# Side-chain swaps in a minibinder against a macro domain-containing protein

The target, a macro domain-containing protein: MTSKVTDIFVFGSNLAGIHGAGAARFAVLHHGAIYGRGIGIQGRSYGIPTKGWKIETLPLEEISGYVERFKEFARSNPDWTFYITPIGCGLAGYKRPQIRPMFDGMPENCRFAETWEDADL

The starting binder, 70 residues long: QNIEELEAYIKGMIEEVEDKELAEELRQMFKDKPSEETKRRLEELVKKYSGATRRILKGLVILLEKMIEQ

Predicted starting complex, target first:
């Protein structure tokens, strides 16, 4: 196994891939996120949906399902390092303690981004 | 705030349109109160483009629909 590492910016998306604001806009500008792609790997970023096709906030149980898909993707790509932002805690309106436990059991190539420390838990 | 959030999305999407004449046309379309006529015009624009521009325009149709619902 080579020691090459690709850093992947993990952001909260909407299912329609309308990356016009928040972390999604940052992902487009800096990490190669793709307009129209709501889920999964895109450039040097990964979208975890927290809002739906009409930009409505998704229920926690649906977000949790997308987080599980993310964890499986990360396990399948051990050469990449995933930096997880506080998805769902911006425009979607959830609090960090509602979201952070979804990432329990994530593989060792996942890291919580420092932005988890920028607001109260 | 739903309206302020929608306006931020719209501004961000339009800023990434490479065709500057199209970007200005889009700004004018969103400047006035959105209407079903505005939506039809935007849907016709979607048909004229491809690639990243088309994907941006499709997103703008969704945002316009949300604005009309306001």
């Amino acid at each position: 196994m080579t020691s090459k590492v690709t850093d992947i910016f993990v952001f909260g998306s909407n299912l329609a891939g309308i990356h016009g604001a928040g972390a999604a806009r940052f992902a487009v500008l800096h990490h190669g996120a793709i307009y129209g792609r709501g889920i999964g790997i895109q450039g040097r970023s990964y979208g975890i949906p927290t809002k739906g096709w009409k930009i409505e906030t998704l229920p926690l149980e649906e977000i949790s399902g997308y987080v599980e898909r993310f964890k499986e993707f990360a396990r399948s790509n051990p050469d990449w390092t995933f930096y997880i932002t506080p998805i769902g805690c911006g425009l979607a309106g959830y609090k960090r303690p509602q979201i952070r436990p979804m990432f329990d059991g994530m593989p060792e190539n996942c890291r919580f981004a420092e932005t988890w420390e920028d607001a109260d838990l | 705030q739903n309206i302020e959030e929608l306006e931020a999305y719209i501004k961000g999407m339009i800023e990434e349109v490479e065709d500057k004449e199209l970007a200005e046309e889009l700004r004018q379309m969103f400047k006035d109160k959105p209407s079903e006529e505005t939506k039809r015009r935007l849907e016709e624009l979607v048909k004229k483009y491809s690639g990243a521009t088309r994907r941006i325009l499709k997103g703008l149709v969704i945002l316009l629909e949300k604005m009309i619902e306001q």

The site is built mostly from target loops. Ile18, Gly20, Ala21, Ile55 and Leu91 offer a largely nonpolar surface, with Tyr35 nearby and positive charges at Arg25, Lys51 and Lys54. The binder meets it with two helices. Helix 1 lies across the target's Gly20 loop and pairs glutamates with Arg25 and Lys51, while helix 4 covers the target's Tyr35, Ile18 and Lys54.

All structures and outcomes here are computed, so statements about binding reflect predicted interface quality, with no experiment behind them. Each mutant is made from, and compared with, the best design so far, called the working design.

(1) The swap p.Arg55Leu replaces a helix 4 arginine that lies against target Tyr35 and hydrogen bonds to its backbone. For this swap, predicted binding is much lower. The mutant cannot be placed reliably on the target, so there are no new contacts to read. A short, branched leucine probably covers the tyrosine poorly.

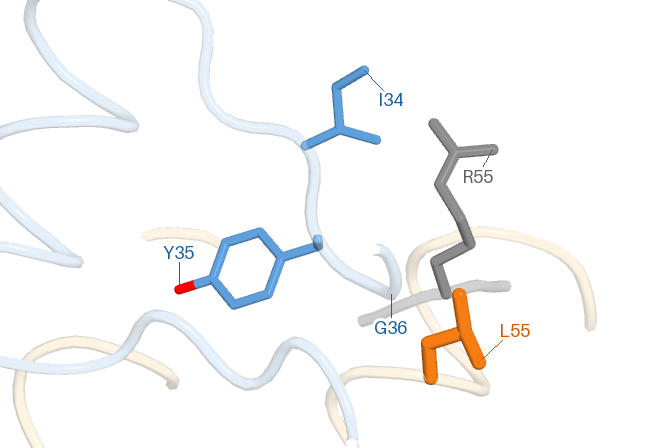
The p.Arg55Leu swap, with the old side chain gray, the new one orange, and target Ile34, Tyr35 and Gly36 blue. These views use one predicted model apiece and draw its polar contacts as dashes; the text goes by what most predictions agree on, which may be fewer bonds.

(2) In helix 1, p.Tyr9Phe takes the hydroxyl off a ring that rests against target Gly20, Ala21, Ile55 and Leu91. The swap is expected to weaken binding greatly. No dependable bound arrangement emerges, and the tyrosine's contacts do not explain why so small a change costs so much.

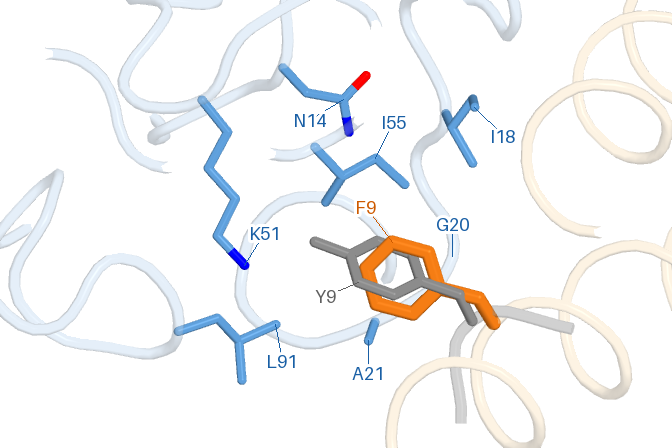
The p.Tyr9Phe swap amid target Ile18, Gly20, Ala21, Ile55 and Leu91.

(3) Next door, p.Ala8Glu lengthens a side chain that only grazes target Gly20 and Ala21. On this prediction, the swap would make binding stronger, and it enters the working design. Glu8 settles against target Ala21, while binder Gln1 picks up target Ile55 and binder Lys66 picks up target Lys54. The glutamate forms no salt bridge, so the gain probably comes from a closer fit.

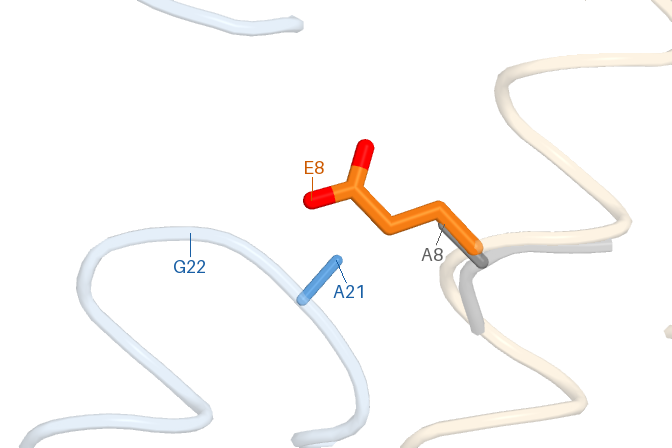
The p.Ala8Glu swap beside target Ala21 and Gly22.

(4) With p.Arg55Lys, the binder keeps a positive charge where arginine contacts target Tyr35 and bonds to its backbone. Predicted binding to the target is much lower. Lysine still touches Tyr35, but the hydrogen bond is gone. Charge alone is evidently insufficient, and the flat guanidinium group may supply a fit that a small terminal amine cannot.

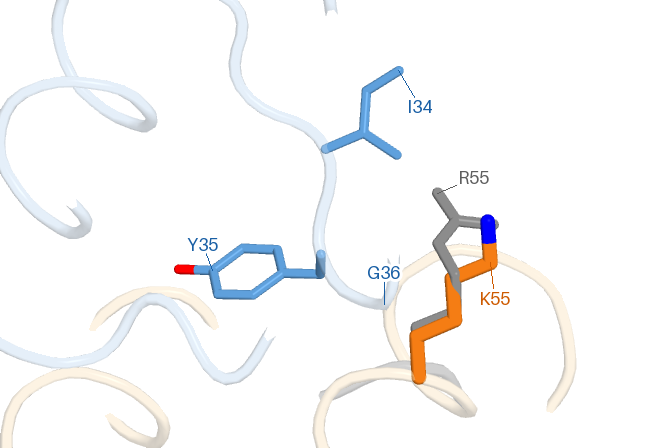
The p.Arg55Lys swap beside target Ile34, Tyr35 and Gly36.

(5) In helix 4, p.Leu63Ser replaces a leucine nestled against target Ile18 and Ile55. This is expected to weaken binding severely. The mutant has no trustworthy position on the target. Serine is small and polar, so it likely leaves a gap between the isoleucines and gives up the benefit of shielding them from water.

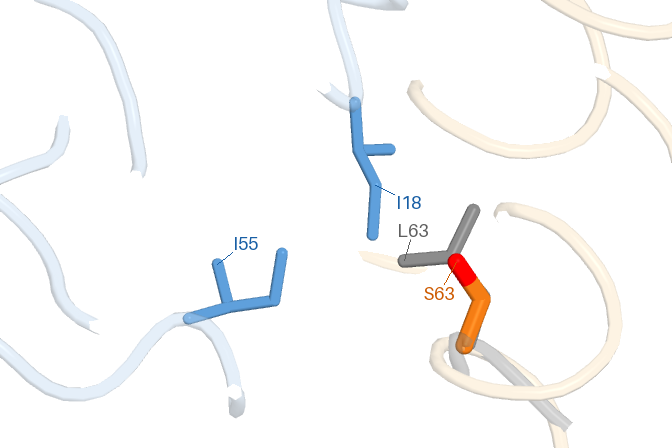
The p.Leu63Ser mutant laid onto the earlier design's pose, with target Ile18 and Ile55.

(6) At the binder's N terminus, p.Gln1Ser shortens a residue that touches target Ile55 and hydrogen bonds to its backbone. On this prediction, binding would be weaker, so Gln1 stays. Serine makes no lasting contact with the target, presumably because it lacks glutamine's reach.

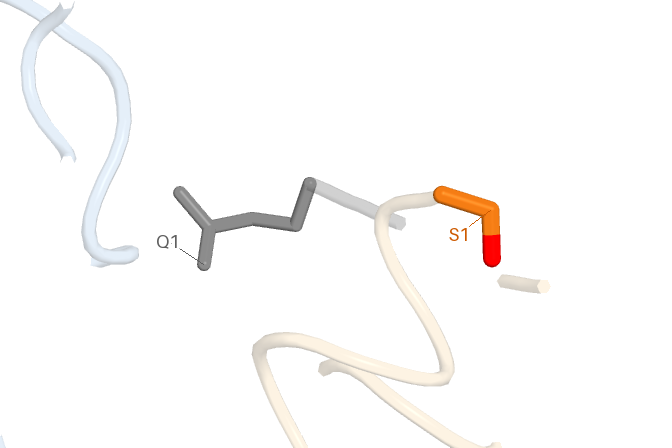
The p.Gln1Ser swap, with the old binder laid onto the new pose and no target residue near enough to draw.

(7) The swap p.Lys66Asp reverses the charge of a helix 4 residue lying alongside target Lys54. For this mutant, computed binding is lower. Asp66 keeps the contact and adds a salt bridge to Lys54, but binder Gln1 loses both its packing and its hydrogen bond with target Ile55. An exposed ion pair may be worth too little to offset that loss, and aspartate is also a poor helix former.

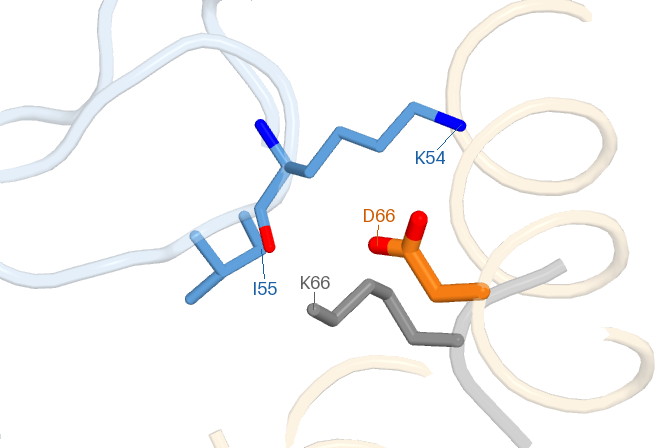
The p.Lys66Asp swap beside target Lys54 and Ile55.

(8) With p.Tyr9Met, a flexible chain replaces the ring that now contacts target Ile18, Gly20, Ala21, Ile55 and Leu91. The swap is expected to leave binding about as it is, and the working design keeps Tyr9. Methionine touches only Ile18 and Gly20 of the target. Covering that loop may be enough, without a ring or a hydroxyl, which makes the phenylalanine result more puzzling.

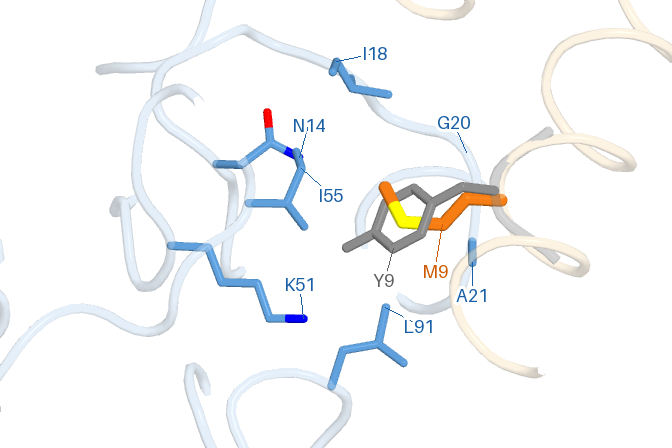
The p.Tyr9Met swap amid target Ile18, Gly20, Ala21, Ile55 and Leu91.

(9) Further along helix 1, p.Glu16Gly removes a side chain that forms a salt bridge with target Arg25 and leans on target Leu29 and Tyr35. On this prediction, the swap would make binding stronger, and it is carried forward. Gly16 only brushes Tyr35, but binder Met13 gains contact with target His19. Losing the bulk may let the helix sit more snugly, though the contacts explain the gain only in part.

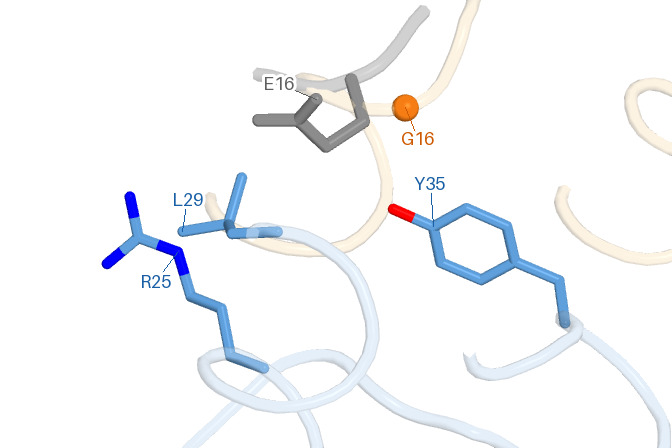
The p.Glu16Gly swap beside target Arg25, Leu29 and Tyr35.

(10) The swap p.Arg55Tyr puts an aromatic ring where arginine lies against target Tyr35 and Gly36 and bonds to the Tyr35 backbone. Predicted binding is roughly steady, and Arg55 is retained. The new tyrosine covers the same residues without the hydrogen bond, so that bond is dispensable. What arginine and tyrosine share, and leucine and lysine lack, is a broad, flat group, which is probably what this surface favors.

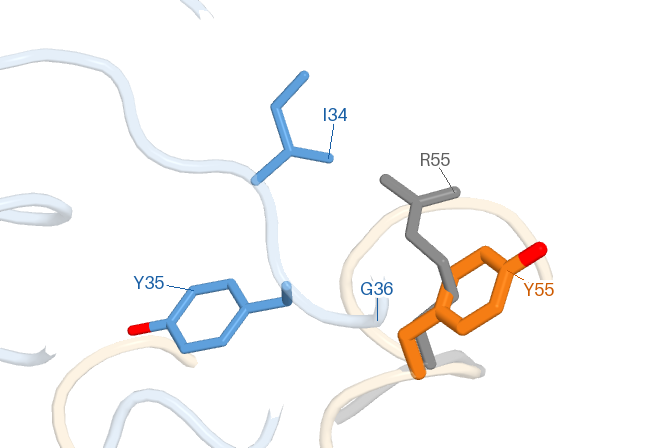
The p.Arg55Tyr swap beside target Ile34, Tyr35 and Gly36.

(11) One turn along helix 4, p.Gly59Tyr adds a large ring where glycine makes only glancing contact with target Ile18. This is expected to weaken binding sharply. No convincing complex is obtained. The helix likely passes too close to the target here to leave room for a tyrosine.

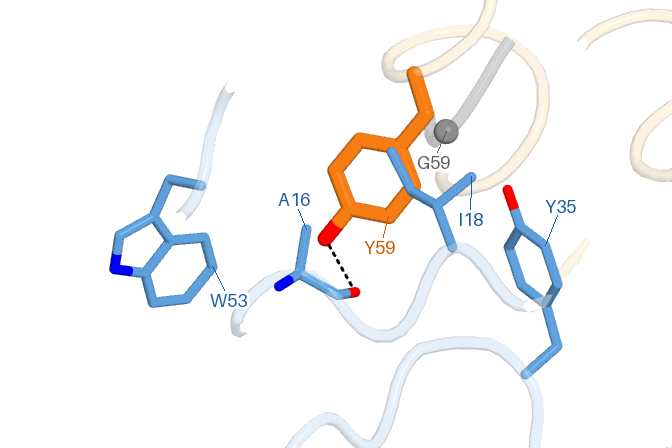
The p.Gly59Tyr swap amid target Ala16, Ile18, Tyr35 and Trp53.

(12) With p.Tyr9His, a smaller, more polar ring replaces the one touching target Ile18, Gly20, Ala21, Ile55 and Leu91. On this prediction, binding would be little different, and Tyr9 stays. Histidine sits against target Ile18, Gly20 and Ala21 and hydrogen bonds to their backbone. Those bonds plausibly make up for the lost contact with Ile55 and Leu91.

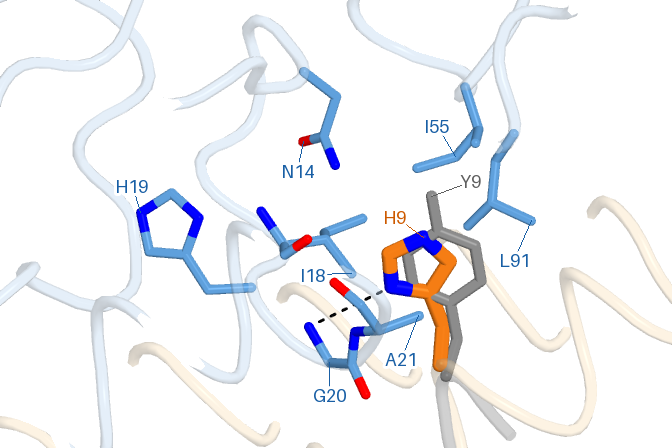
The p.Tyr9His swap amid target Ile18, His19, Gly20, Ala21, Ile55 and Leu91.

(13) The swap p.Tyr9Ser keeps a hydroxyl but removes the ring that spans from the target's Gly20 loop to its Ile55 and Leu91. For this swap, predicted binding is lower. Serine contacts only target Gly20, and binder Gln1 no longer rests against target Ile55. The side chain seems too small to cover the loop as methionine or histidine does.

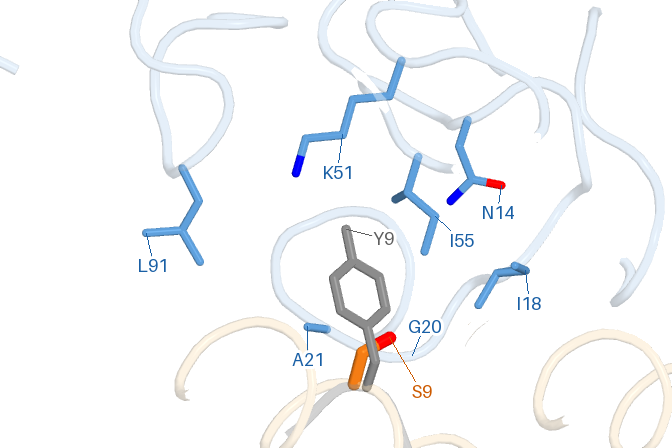
The p.Tyr9Ser swap amid target Ile18, Gly20, Ala21, Ile55 and Leu91.

(14) In helix 4, p.Lys66Leu replaces a lysine that by now hardly meets target Lys54. The swap is expected to improve binding, and it joins the working design. Leu66 lies against Lys54, although binder Gln1 loses its hydrogen bond to the backbone of target Ile55. Leucine removes a like charge, suits a helix and can cover the hydrocarbon stem of a lysine. Taken with the aspartate result, this suggests that nonpolar contact matters more here than charge pairing.

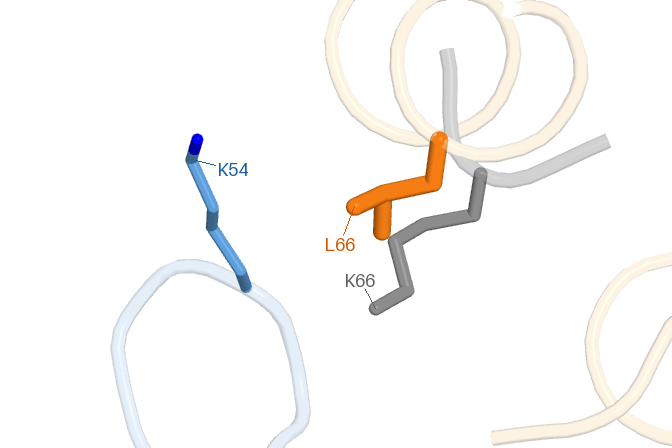
The p.Lys66Leu swap beside target Lys54.

(15) In helix 1, p.Met13Ser trims a side chain that contacts target Ile18, His19, Gly20 and Tyr35. On this prediction, binding would be much the same, and Met13 is kept. Serine touches Tyr35 and hydrogen bonds to it, while binder Leu66 gains contact with target Ile55. These additions may balance the nonpolar surface given up.

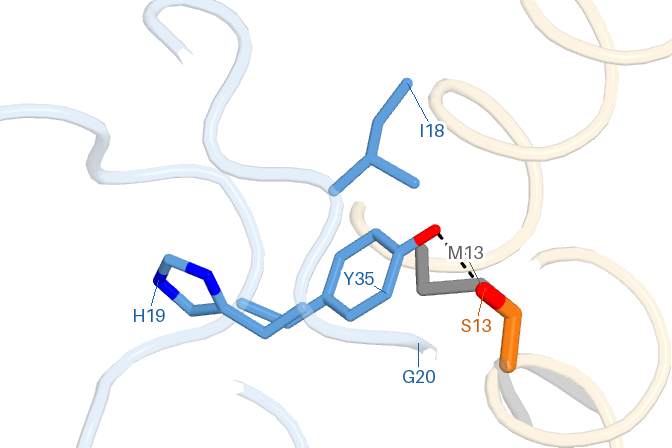
The p.Met13Ser swap amid target Ile18, His19, Gly20 and Tyr35.

(16) The swap p.Gln1Trp enlarges the binder's first residue, which now hydrogen bonds to the backbone of target Lys54. Modelled binding to the target is lower. Tryptophan keeps that bond and adds contact with target Ile55, so the contacts do not account for the loss.

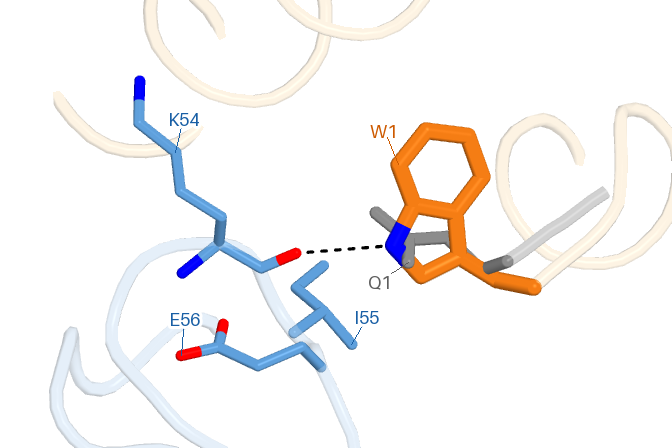
The p.Gln1Trp swap beside target Lys54, Ile55 and Glu56.

(17) With p.Tyr9Asp, a short acid replaces the tyrosine, which in the working design touches target Gly20, Ala21, Ile55 and Leu91 and hydrogen bonds to target Lys51. This is expected to weaken binding. Aspartate contacts target Ile18 and Gly20 and bonds to the backbone of Gly20 and Ala21. However, binder Glu5 loses its salt bridge to target Lys51, and binder Gln1 its bond to target Lys54. Histidine makes similar backbone bonds without penalty, so burying a charge may be part of the cost.

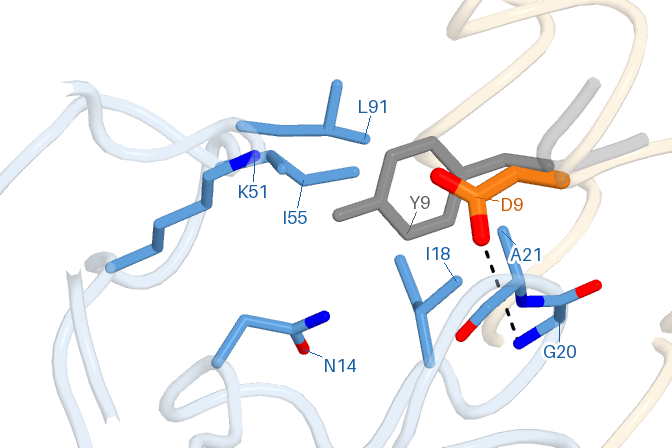
The p.Tyr9Asp swap amid target Ile18, Gly20, Ala21, Lys51, Ile55 and Leu91.

(18) In helix 1, p.Glu15Asp shortens the acid that pairs with target Arg25. On this prediction, the swap would make little difference to binding, and Glu15 stays. Aspartate preserves the salt bridge, while binder Lys11 brings its own positive charge close to Arg25. The flexible arginine can apparently accommodate either length.

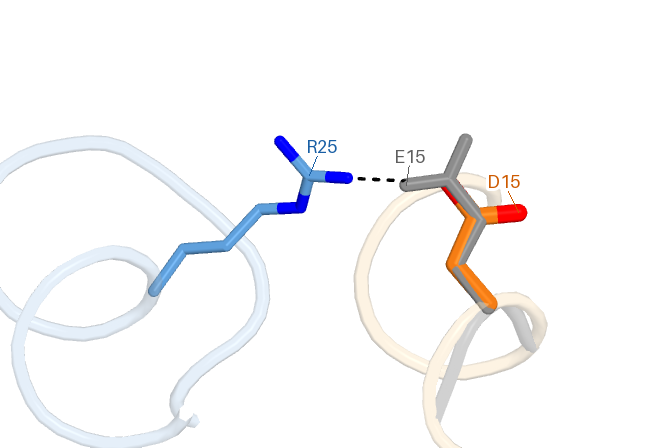
The p.Glu15Asp swap beside target Arg25.

(19) The swap p.Glu15Leu exchanges that same partner of target Arg25 for a nonpolar residue. Predicted binding is about steady, and the working design is unchanged. Leucine only skims Arg25 and cannot form the salt bridge. That ion pair probably contributes little, as is common where water competes for both charges.

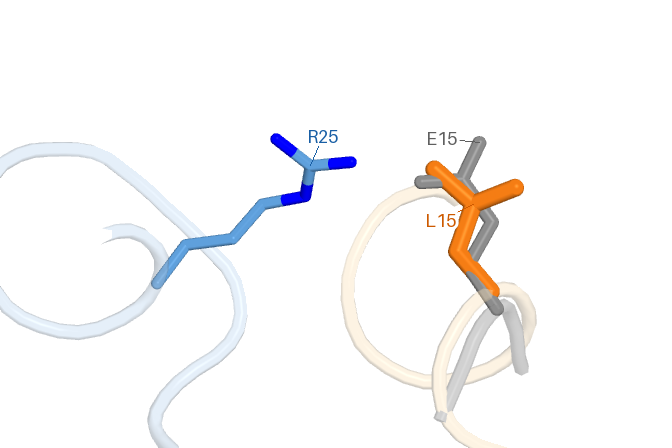
The p.Glu15Leu swap beside target Arg25.

The best design of the series carries p.Ala8Glu, p.Glu16Gly and p.Lys66Leu. It is predicted to bind far better than the start, and its interface is modelled with confidence.

Its sequence is: QNIEELEEYIKGMIEGVEDKELAEELRQMFKDKPSEETKRRLEELVKKYSGATRRILKGLVILLELMIEQ

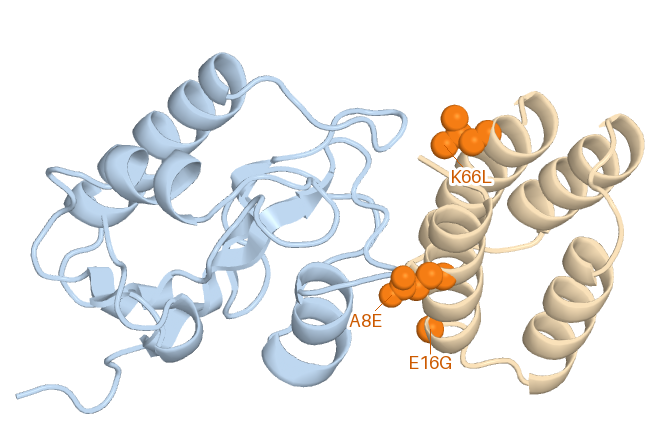
The final complex, with the target pale blue, the binder pale orange and the side chains that differ from the start as orange spheres.

The predictions favor a binder whose helix 4 fits closely over target Ile18 and Tyr35. Binder position 55 needs a large, flat-ended side chain, arginine or tyrosine, and does badly with leucine or lysine. Position 63 appears to need nonpolar bulk such as leucine, while position 59 does far better as glycine than with a large ring. At position 66, leucine against target Lys54 is preferred to either lysine or aspartate.

On binder helix 1, position 9 should cover the target's Gly20 loop. Tyrosine, methionine and histidine all serve in the predictions, whereas serine, aspartate and, for unclear reasons, phenylalanine are best avoided. Glutamate is favored over alanine at position 8, glycine over glutamate at 16, and glutamine over serine or tryptophan at the N terminus. Positions 13 and 15 tolerate the swaps tried. Overall, the predictions reward fit more than charge pairing, so a salt bridge to target Arg25 or Lys54 is not by itself a reason to choose a residue.